# A minibinder for mitochondrial ATP synthase subunit delta

The target is mitochondrial ATP synthase subunit delta from Rhabditida.

Target sequence: MLARTIQRFSVVAKRGYAAAAPAANANPEELRLTFASPDTAVFSNAVVKQVDVPTLAGMVGVLANHVPTIGVLKPGVVSVTTNEGTVQRLFVSSGTLSVNIDGSCQVLAEEVLKVEEIDESAARAELDAAQRASGEGSEVARAEAQIRAEVAEALIKAATNQQ

Starting binder sequence: SEEEAERRYKRLVEHAKREVEEAKKISEEKAEKLEKILKEALERYAERTKNLPPSARILAIYAMSFLVRRFAVFILSQ

Modelled complex:
């Protein structure tokens, strides 16, 4: 649950993610995934076989009975393997991974994009612009450009199935 | 679409505000520094994307979403 704040920039009273309903019956032998952005739930308390999540500490593969874990997402592809063997790939750039004691798993992303919908040419143009900008301007502007380049590279790799 | 781009931008601004408020719980000085940096970054985003189609503006939001998190982590680690 995200913190409530006294208003400096007008903050929503609750951080809402779509379909974040309470779990009915937990079964720790099952991996129950909620994968959502603020306005869309891709998976809502769904039983899945495996979730692979890009984090700042590396790629994390989550199966049933995974130890409790909290992670910070980095730009890359979240892969969800259903019990039917289907793999769904979704690009995320920011958010959190939570693996809870009760066997539930939450991937809450600020932005989610189907890999098939990535505009590769726009991503390549952004990479080029960001690389040029990374050698110019103030220290903060250069750091910003390096982050833009990192995300653009991740988008290109996702679009070309290299991640 | 224009509507989706606007919705995602509002979400980005709210994300930035949440990071500043979380930083304030740790250090008022660091929160003020983070706020200044993020406001300037959002202004640069608006300027560089103002004449782009919605799809390109949305693509740039993915970078900004990660940037907000990265600057928050950096400022709080100092």
């Amino acid at each position: 649950m995200l913190a409530r704040t006294i208003q400096r920039f007008s903050v929503v009273a609750k951080r809402g993610y779509a379909a974040a309903a309470p779990a009915a019956n937990a079964n720790p032998e099952e991996l129950r995934l909620t994968f959502a952005s603020p306005d869309t739930a891709v998976f809502s308390n769904a039983v899945v076989k495996q979730v692979d999540v890009p984090t700042l500490a590396g790629m994390v593969g989550v199966l049933a009975n995974h130890v409790p874990t909290i992670g910070v997402l980095k730009p890359g592809v979240v892969s969800v393997t259903t019990n039917e063997g289907t793999v769904q790939r979704l690009f995320v750039s920011s958010g959190t991974l939570s693996v809870n004691i009760d066997g539930s798993c939450q991937v809450l992303a600020e932005e989610v994009l189907k890999v098939e919908e990535i505009d590769e040419s726009a991503a390549r143009a952004e990479l080029d612009a960001a690389q040029r900008a990374s050698g110019e301007g103030s220290e903060v502007a250069r750091a910003e450009a390096q982050i833009r380049a990192e995300v653009a590279e991740a988008l290109i790799k996702a679009a070309t199935n290299q991640q | 679409s224009e509507e989706e781009a606007e919705r995602r931008y509002k979400r980005l601004v709210e994300h930035a505000k949440r990071e500043v408020e979380e930083a304030k719980k740790i250090s008022e000085e660091k929160a003020e520094k983070l706020e200044k940096i993020l406001k300037e970054a959002l202004e640069r985003y608006a300027e560089r994307t103002k004449n782009l189609p919605p799809s390109a503006r949305i693509l740039a939001i993915y970078a900004m979403s990660f940037l907000v998190r990265r600057f928050a982590v950096f400022i709080l680690s100092q």

All structures and binding effects here are computed rather than measured, and they may be mistaken.

## The binder's third helix

Phenylalanine 71 to isoleucine, compared with the starting design, is predicted to leave affinity about the same. The binder's Phe71 lies against Val140, Ala143, Glu144 and Ile147 on a target helix, whereas isoleucine makes no lasting contact with the target. The contacts do not explain why this loss costs so little. The starting design remains the running best.

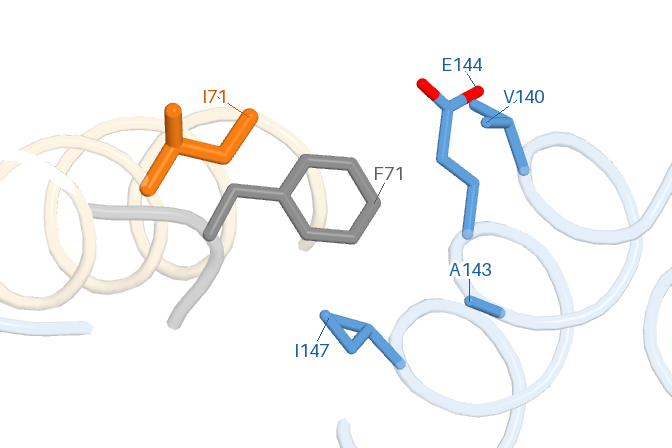
Phenylalanine 71 to isoleucine, with the old side chain gray, the new one orange, and target Val140, Ala143, Glu144 and Ile147 blue. Only one of the repeated predictions is pictured each time, with dashes for its possible hydrogen bonds; the description keeps to bonds found in a majority of the models.

For binding to the target, lysine 24 to threonine together with isoleucine 61 to lysine is predicted to be very harmful. The binder's Lys24 has no stable target contact, while its Ile61 rests against target Glu111. The mutant cannot be placed reliably on the target, so there is no evidence that the new lysine pairs with that glutamate. Losing the nonpolar contact at 61 is a plausible cause, but the substitutions are not tested separately. Neither is kept.

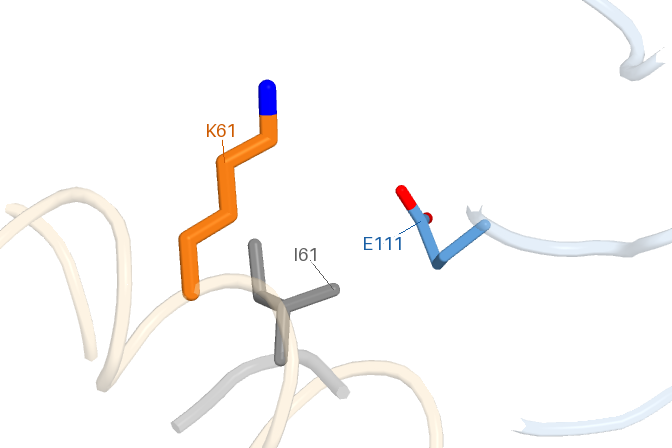
Isoleucine 61 to lysine, shown with target Glu111.

## The surface around target Glu144 and Ile147

For the leucine 67 to tryptophan mutant, predicted binding deteriorates. Both side chains touch target Glu144 and Ile147, but with tryptophan the binder shifts. Its Arg48 gains a salt bridge to target Glu126, while its Arg11, Leu59 and Phe71 lose contact with target Pro38, Glu126 and Glu144, respectively. The indole seems too large to fit without displacing other groups, and leucine stays.

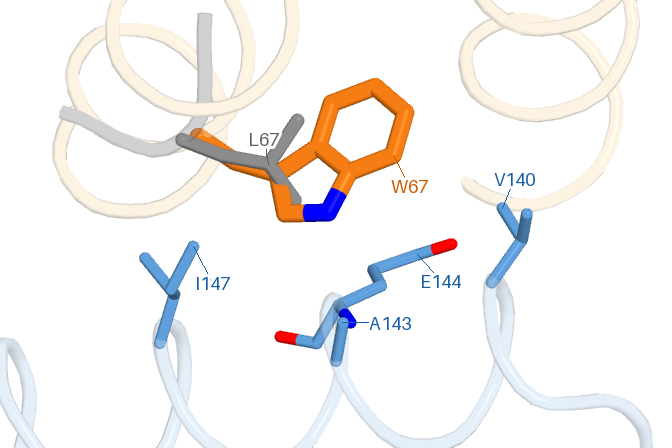
Leucine 67 to tryptophan, with target Val140, Ala143, Glu144 and Ile147.

If the binder acquires valine 20 to isoleucine and arginine 44 to tyrosine, the complex is expected to be much less stable. Binder position 20 makes no persistent target contact in either form. On the binder's second helix, Arg44 forms a salt bridge with target Glu144, which tyrosine merely leans against. A rigid ring may fit poorly here, or the larger residue at 20 may disturb the binder's own packing. The pair is discarded.

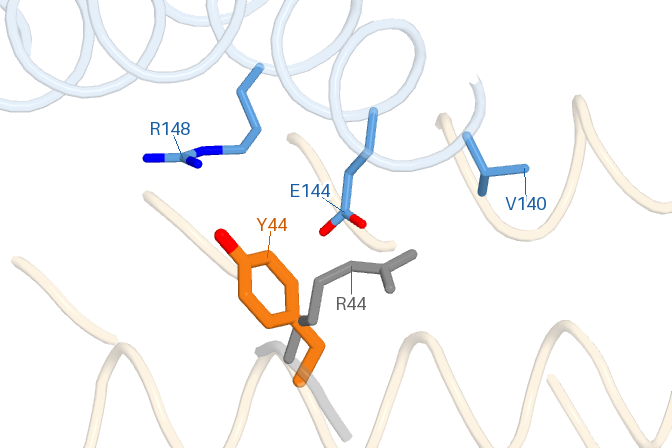
Arginine 44 to tyrosine, with target Val140, Glu144 and Arg148.

Modelled engagement of the target by the leucine 67 to valine mutant strengthens. Valine keeps leucine's contacts with target Glu144 and Ile147, and the binder's Arg44 now also reaches target Ala141. A shorter nonpolar side chain probably lets the helices settle together more comfortably while still covering Ile147. This mutant becomes the running best, and Val67 is carried forward.

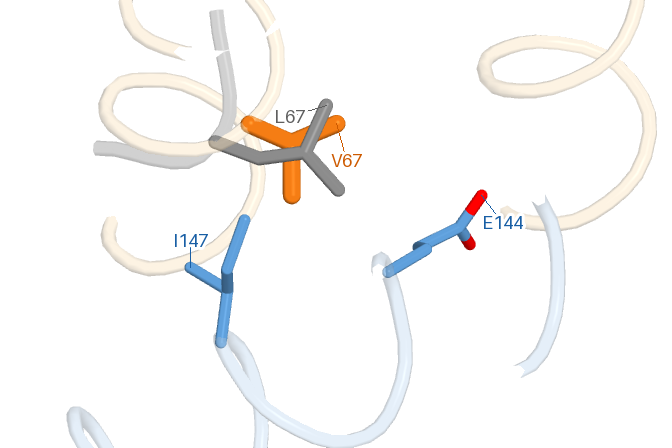
Leucine 67 to valine, beside target Glu144 and Ile147.

Phenylalanine 66 to leucine, compared with the running best, is predicted to preserve affinity. Like the ring, leucine touches target Pro75, Ser93, Ser94, Ile147 and Val151, although contact with target Lys74 disappears, as does a backbone hydrogen bond from binder Ser65 to target Ser94. This site appears to need hydrophobic filling more than aromaticity. With no clear gain, Phe66 stays.

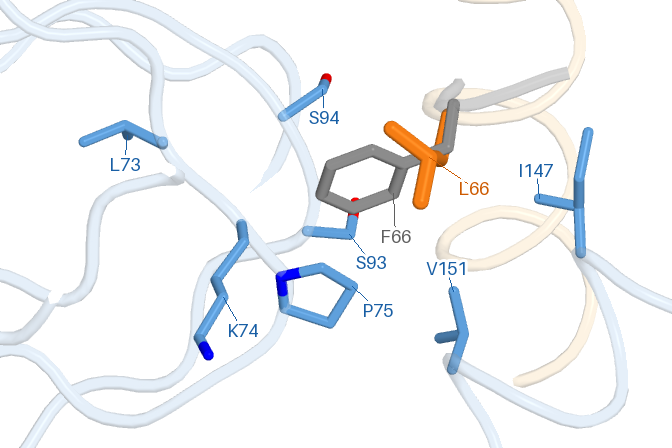
Phenylalanine 66 to leucine, among target Lys74, Pro75, Ser93, Ser94, Ile147 and Val151.

For predicted binding, arginine 44 to leucine is of little consequence. Leucine gives up the salt bridge to target Glu144, keeps contact with Ala141 and adds the neighbouring Val140. The binder's Glu40 also meets Val140 and forms a hydrogen bond with target Ser138. These new contacts may offset the lost ion pair. The running best is unchanged.

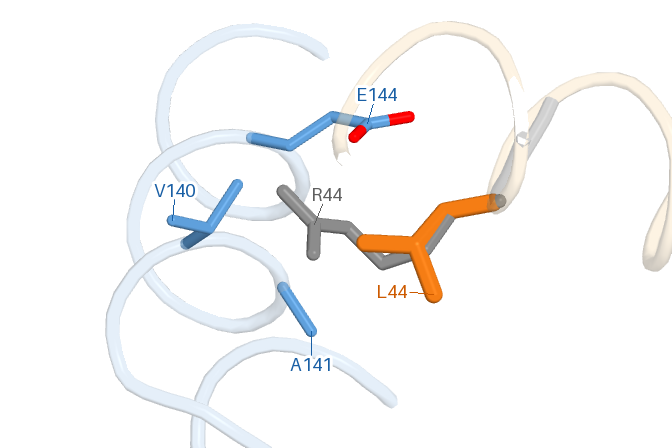
Arginine 44 to leucine, with the old binder superimposed on the new pose, near target Val140, Ala141 and Glu144.

For the mutant combining arginine 8 to isoleucine with phenylalanine 71 to tyrosine, computed binding stays about level. The salt bridge from binder Arg8 to target Glu111 gives way to a glancing contact. The binder's Tyr71 remains against target Val140 and Glu144, loses Ala143 and adds a hydrogen bond to Glu144. A loss and a gain may cancel, or both may be minor. Neither substitution is adopted.

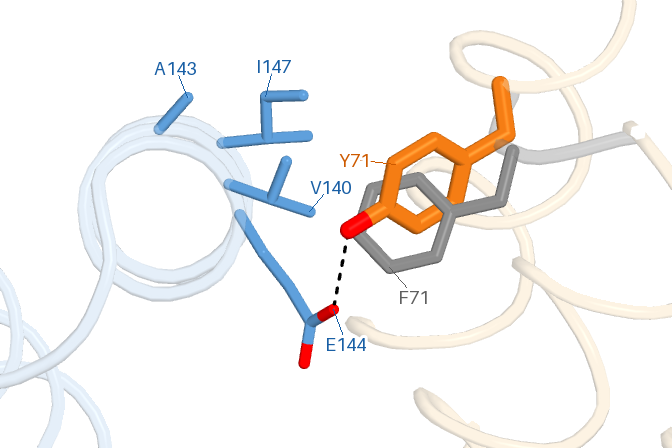
Phenylalanine 71 to tyrosine, with target Val140, Ala143, Glu144 and Ile147.

With serine 65 to glutamine and valine 67 to tyrosine, the complex is expected to be far less stable. The binder's Ser65 forms hydrogen bonds with target Ser94, whereas glutamine lies against target Glu110 and Glu111. Tyrosine keeps valine's partners, but binder Arg44 loses target Ala141 and binder Phe71 loses target Glu144. Crowding at 67 would agree with the tryptophan result, though the glutamine may contribute. Both are dropped.

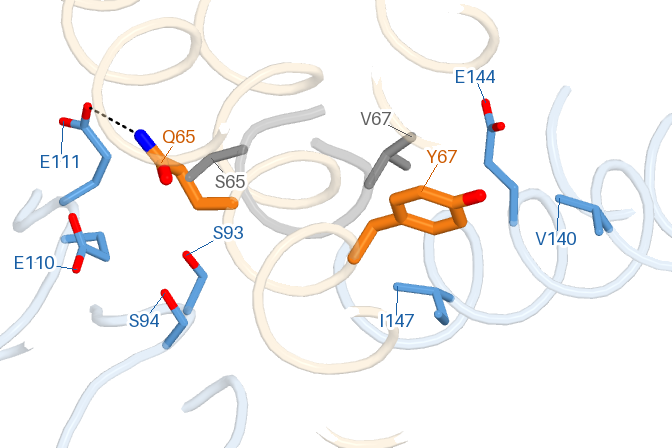
Serine 65 to glutamine and valine 67 to tyrosine, with target Ser94, Glu110, Glu111, Glu144 and Ile147.

Predicted engagement of the target by the valine 67 to histidine mutant wanes sharply. Histidine still touches target Glu144 and Ile147, but the binder's Arg48 moves its salt bridge from target Glu144 to Glu126, and its Arg44 and Phe71 lose target Ala141 and Ala143, respectively. This single substitution supports the inference that a larger, more polar group suits the site poorly. Val67 is retained.

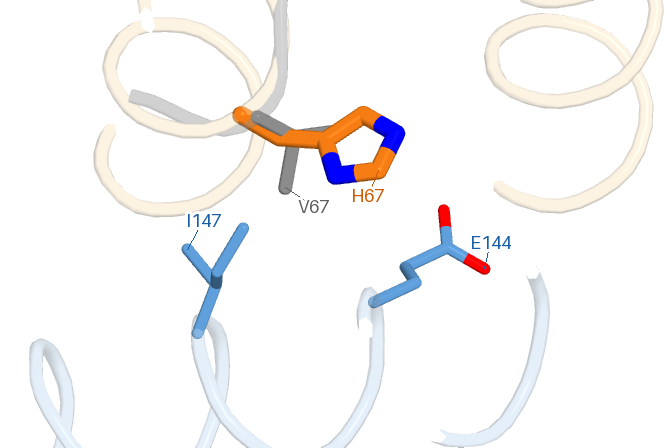
Valine 67 to histidine, beside target Glu144 and Ile147.

## The target's helices and adjoining strands

Alanine 56 to isoleucine with tyrosine 62 to arginine, compared with the running best, is predicted to reduce affinity greatly. The binder's Ala56 has no regular target partner, while its Tyr62 covers Glu111 and Leu113 on a target strand. No dependable arrangement emerges for the mutant complex, so its contacts are unknown. A charge near Leu113 or extra bulk at binder position 56 could be responsible. Neither change is carried forward.

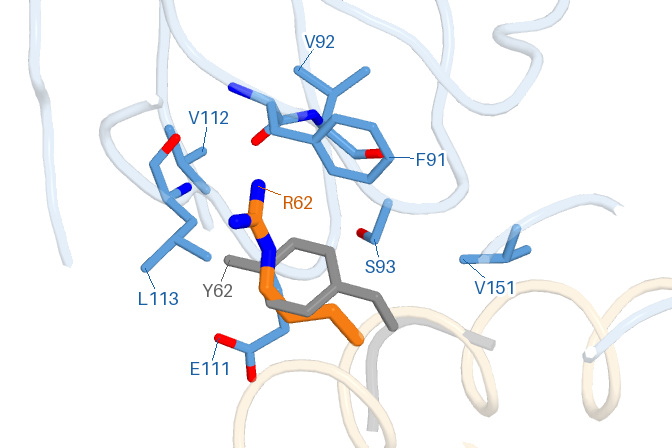
Tyrosine 62 to arginine, with the mutant superimposed on the earlier pose, near target Phe91, Ser93, Glu111, Leu113 and Val151.

For binding to the target, alanine 63 to methionine is computed to be very damaging. The alanine's methyl group sits against target Arg148 and Val151, and methionine extends to Glu126, Ala152 and Leu155 as well. Meanwhile, binder Arg48 loses its salt bridge to target Glu144, and binder Ser65 loses its hydrogen bonds to target Ser94. The extra contacts probably reflect crowding in a tight space. Ala63 stays.

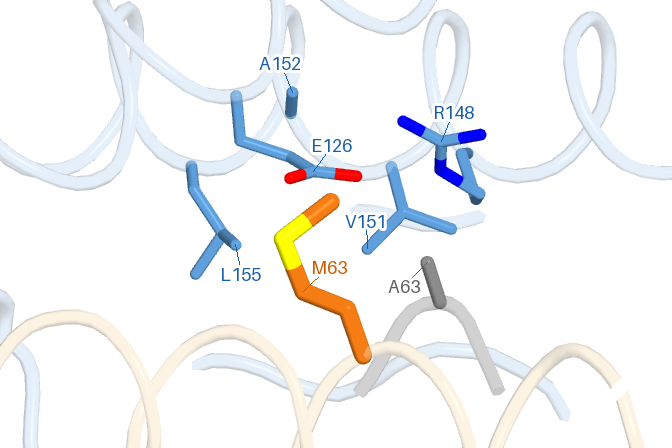
Alanine 63 to methionine, among target Glu126, Arg148, Val151, Ala152 and Leu155.

For the arginine 44 to isoleucine mutant, modelled binding is essentially unchanged. Isoleucine trades the salt bridge for close contact with target Val140, Ala141 and Glu144. Binder Glu40 again engages target Ser138 and Val140, and binder Arg48 adds a salt bridge to target Glu126, while binder Ser65 loses its hydrogen bonds to target Ser94. As with leucine, a branched aliphatic residue seems an adequate substitute at 44. The running best keeps arginine.

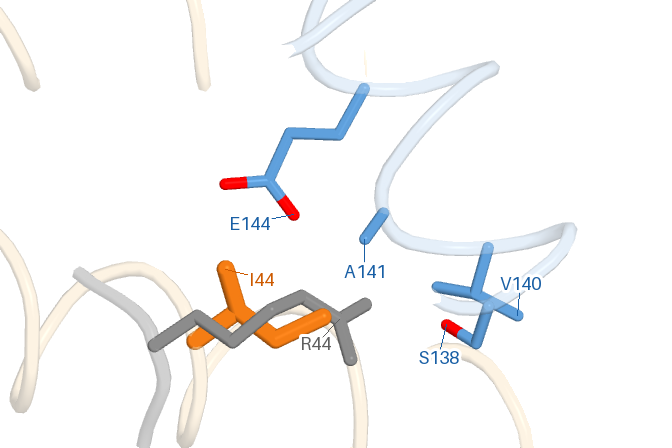
Arginine 44 to isoleucine, with target Ser138, Val140, Ala141 and Glu144.

Should the binder acquire alanine 63 to lysine, the complex is predicted to be much less stable. Lysine retains contact with target Arg148 and Val151, reaches Leu155 and forms a salt bridge with Glu126. Its charge may be unwelcome beside Arg148, but neutral methionine also fares badly, so size is the simpler explanation. The substitution is rejected.

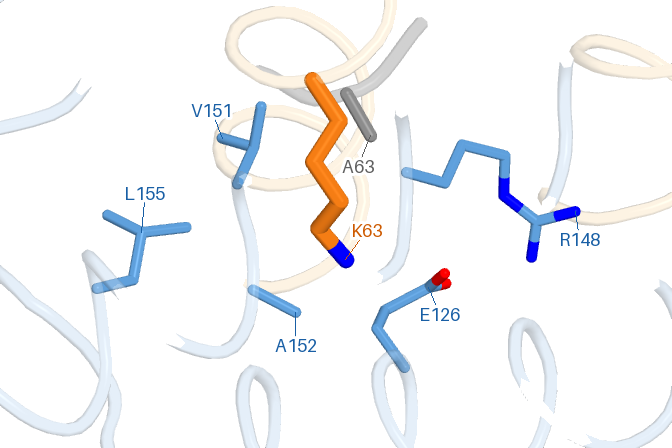
Alanine 63 to lysine, among target Glu126, Arg148, Val151, Ala152 and Leu155.

Engagement of the target by the mutant with alanine 41 to histidine and arginine 44 to tryptophan is predicted to fall steeply. Histidine forms a hydrogen bond with target Glu144, which alanine only grazes, but tryptophan replaces the salt bridge to that residue with a faint contact. Binder Arg48 loses target Glu144 and Arg148, while binder Tyr45 gains target Glu126 and Arg148. The added bulk may rearrange this face of the second helix, though neither substitution can be blamed alone. Both are set aside.

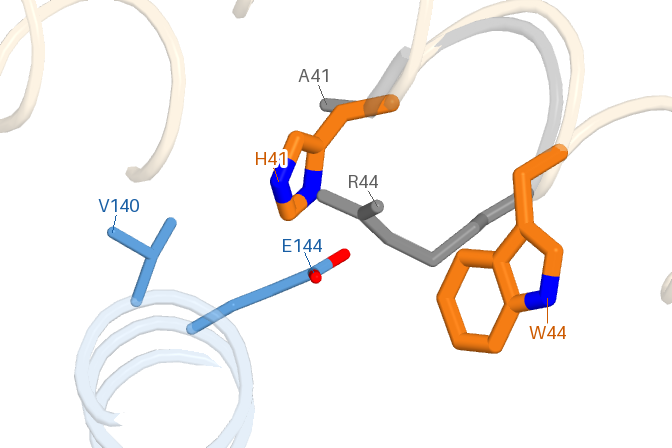
Alanine 41 to histidine and arginine 44 to tryptophan, with the old binder superimposed on the new pose, near target Val140 and Glu144.

Valine 67 to lysine with arginine 70 to valine, compared with the running best, is predicted to lower affinity substantially. Lysine keeps valine's partners and forms a salt bridge with target Glu144, but binder Arg48 loses its own bridge to that residue. The binder's Arg70 lies along target Ile147 and pairs with Glu150, and valine holds neither contact. Excess length at 67 and lost reach at 70 may both matter. The running best stands.

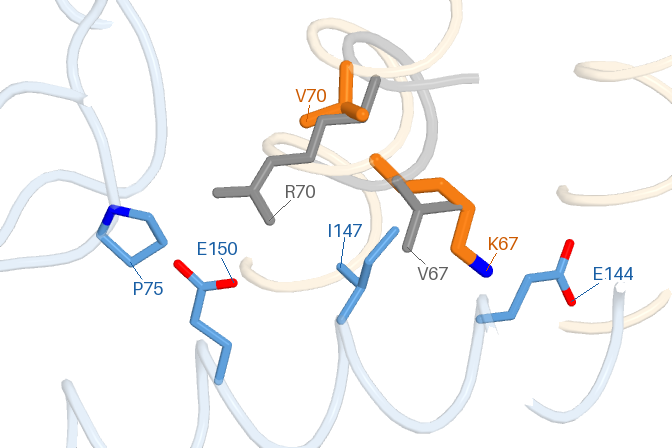
Valine 67 to lysine and arginine 70 to valine, with target Pro75, Glu144, Ile147 and Glu150.

For binding to the target, leucine 59 to isoleucine with tyrosine 62 to glutamine is predicted to be beneficial. Isoleucine keeps target Ala122, Ala123 and Leu155 and adds Ile118 and Glu126. Glutamine stays against target Glu111 and Leu113, reaches Leu155, and gains a hydrogen bond to Glu111 and a backbone hydrogen bond to target Ser93. Binder Ile58 now meets target Leu113 and binder Arg11 bonds to the backbone of target Glu110, although binder Ser65 loses its backbone bond to target Ser94. A better nonpolar fit and a neutral hydrogen bond donor could both help, but their shares cannot be separated. Both substitutions are kept.

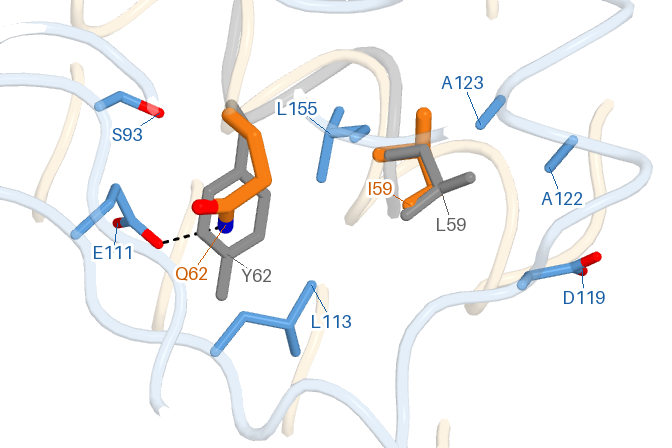
Leucine 59 to isoleucine and tyrosine 62 to glutamine, with target Ser93, Glu111, Leu113, Ala122, Ala123 and Leu155.

## The interface as a whole

The best design overall carries leucine 59 to isoleucine, tyrosine 62 to glutamine and leucine 67 to valine, and it is predicted to bind far better than the starting design.

Final binder sequence: SEEEAERRYKRLVEHAKREVEEAKKISEEKAEKLEKILKEALERYAERTKNLPPSARIIAIQAMSFVVRRFAVFILSQ

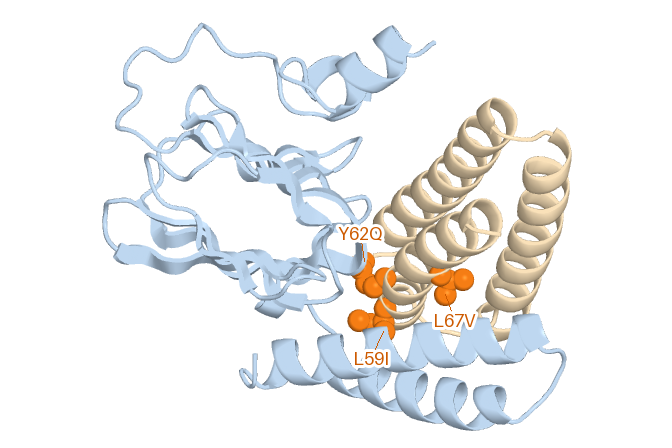
The final complex, with the target pale blue, the binder pale orange and the side chains that differ from the start as orange spheres.

The predictions favor a binder whose third helix presents compact side chains to the target: alanine at 63, against target Arg148 and Val151, and valine at 67, against target Glu144 and Ile147. They also favor isoleucine at 59 together with glutamine at 62, joining nonpolar contact around target Leu155 with hydrogen bonds to the target's strands. Binder position 66 accepts phenylalanine or leucine, and 71 tolerates isoleucine and, in a double mutant, tyrosine.

Around this centre, the modelled binder meets acidic target residues with arginines. Its Arg7, Arg8, Arg11 and Arg18 face the patch of Asp39, Glu110 and Glu111, its Arg44 and Arg48 pair with Glu144, and its Arg70 pairs with Glu150. Not every pair appears necessary, since leucine or isoleucine serves about equally at 44.

The predictions most clearly disfavor long side chains at binder position 63 and rings at 67. They also argue against aromatic residues at 44, positive charges at 61, 62 or 67, and valine at 70, although that evidence comes only from double mutants. On this target, they favor a side chain that fits the available space over a larger one that offers an extra contact or salt bridge.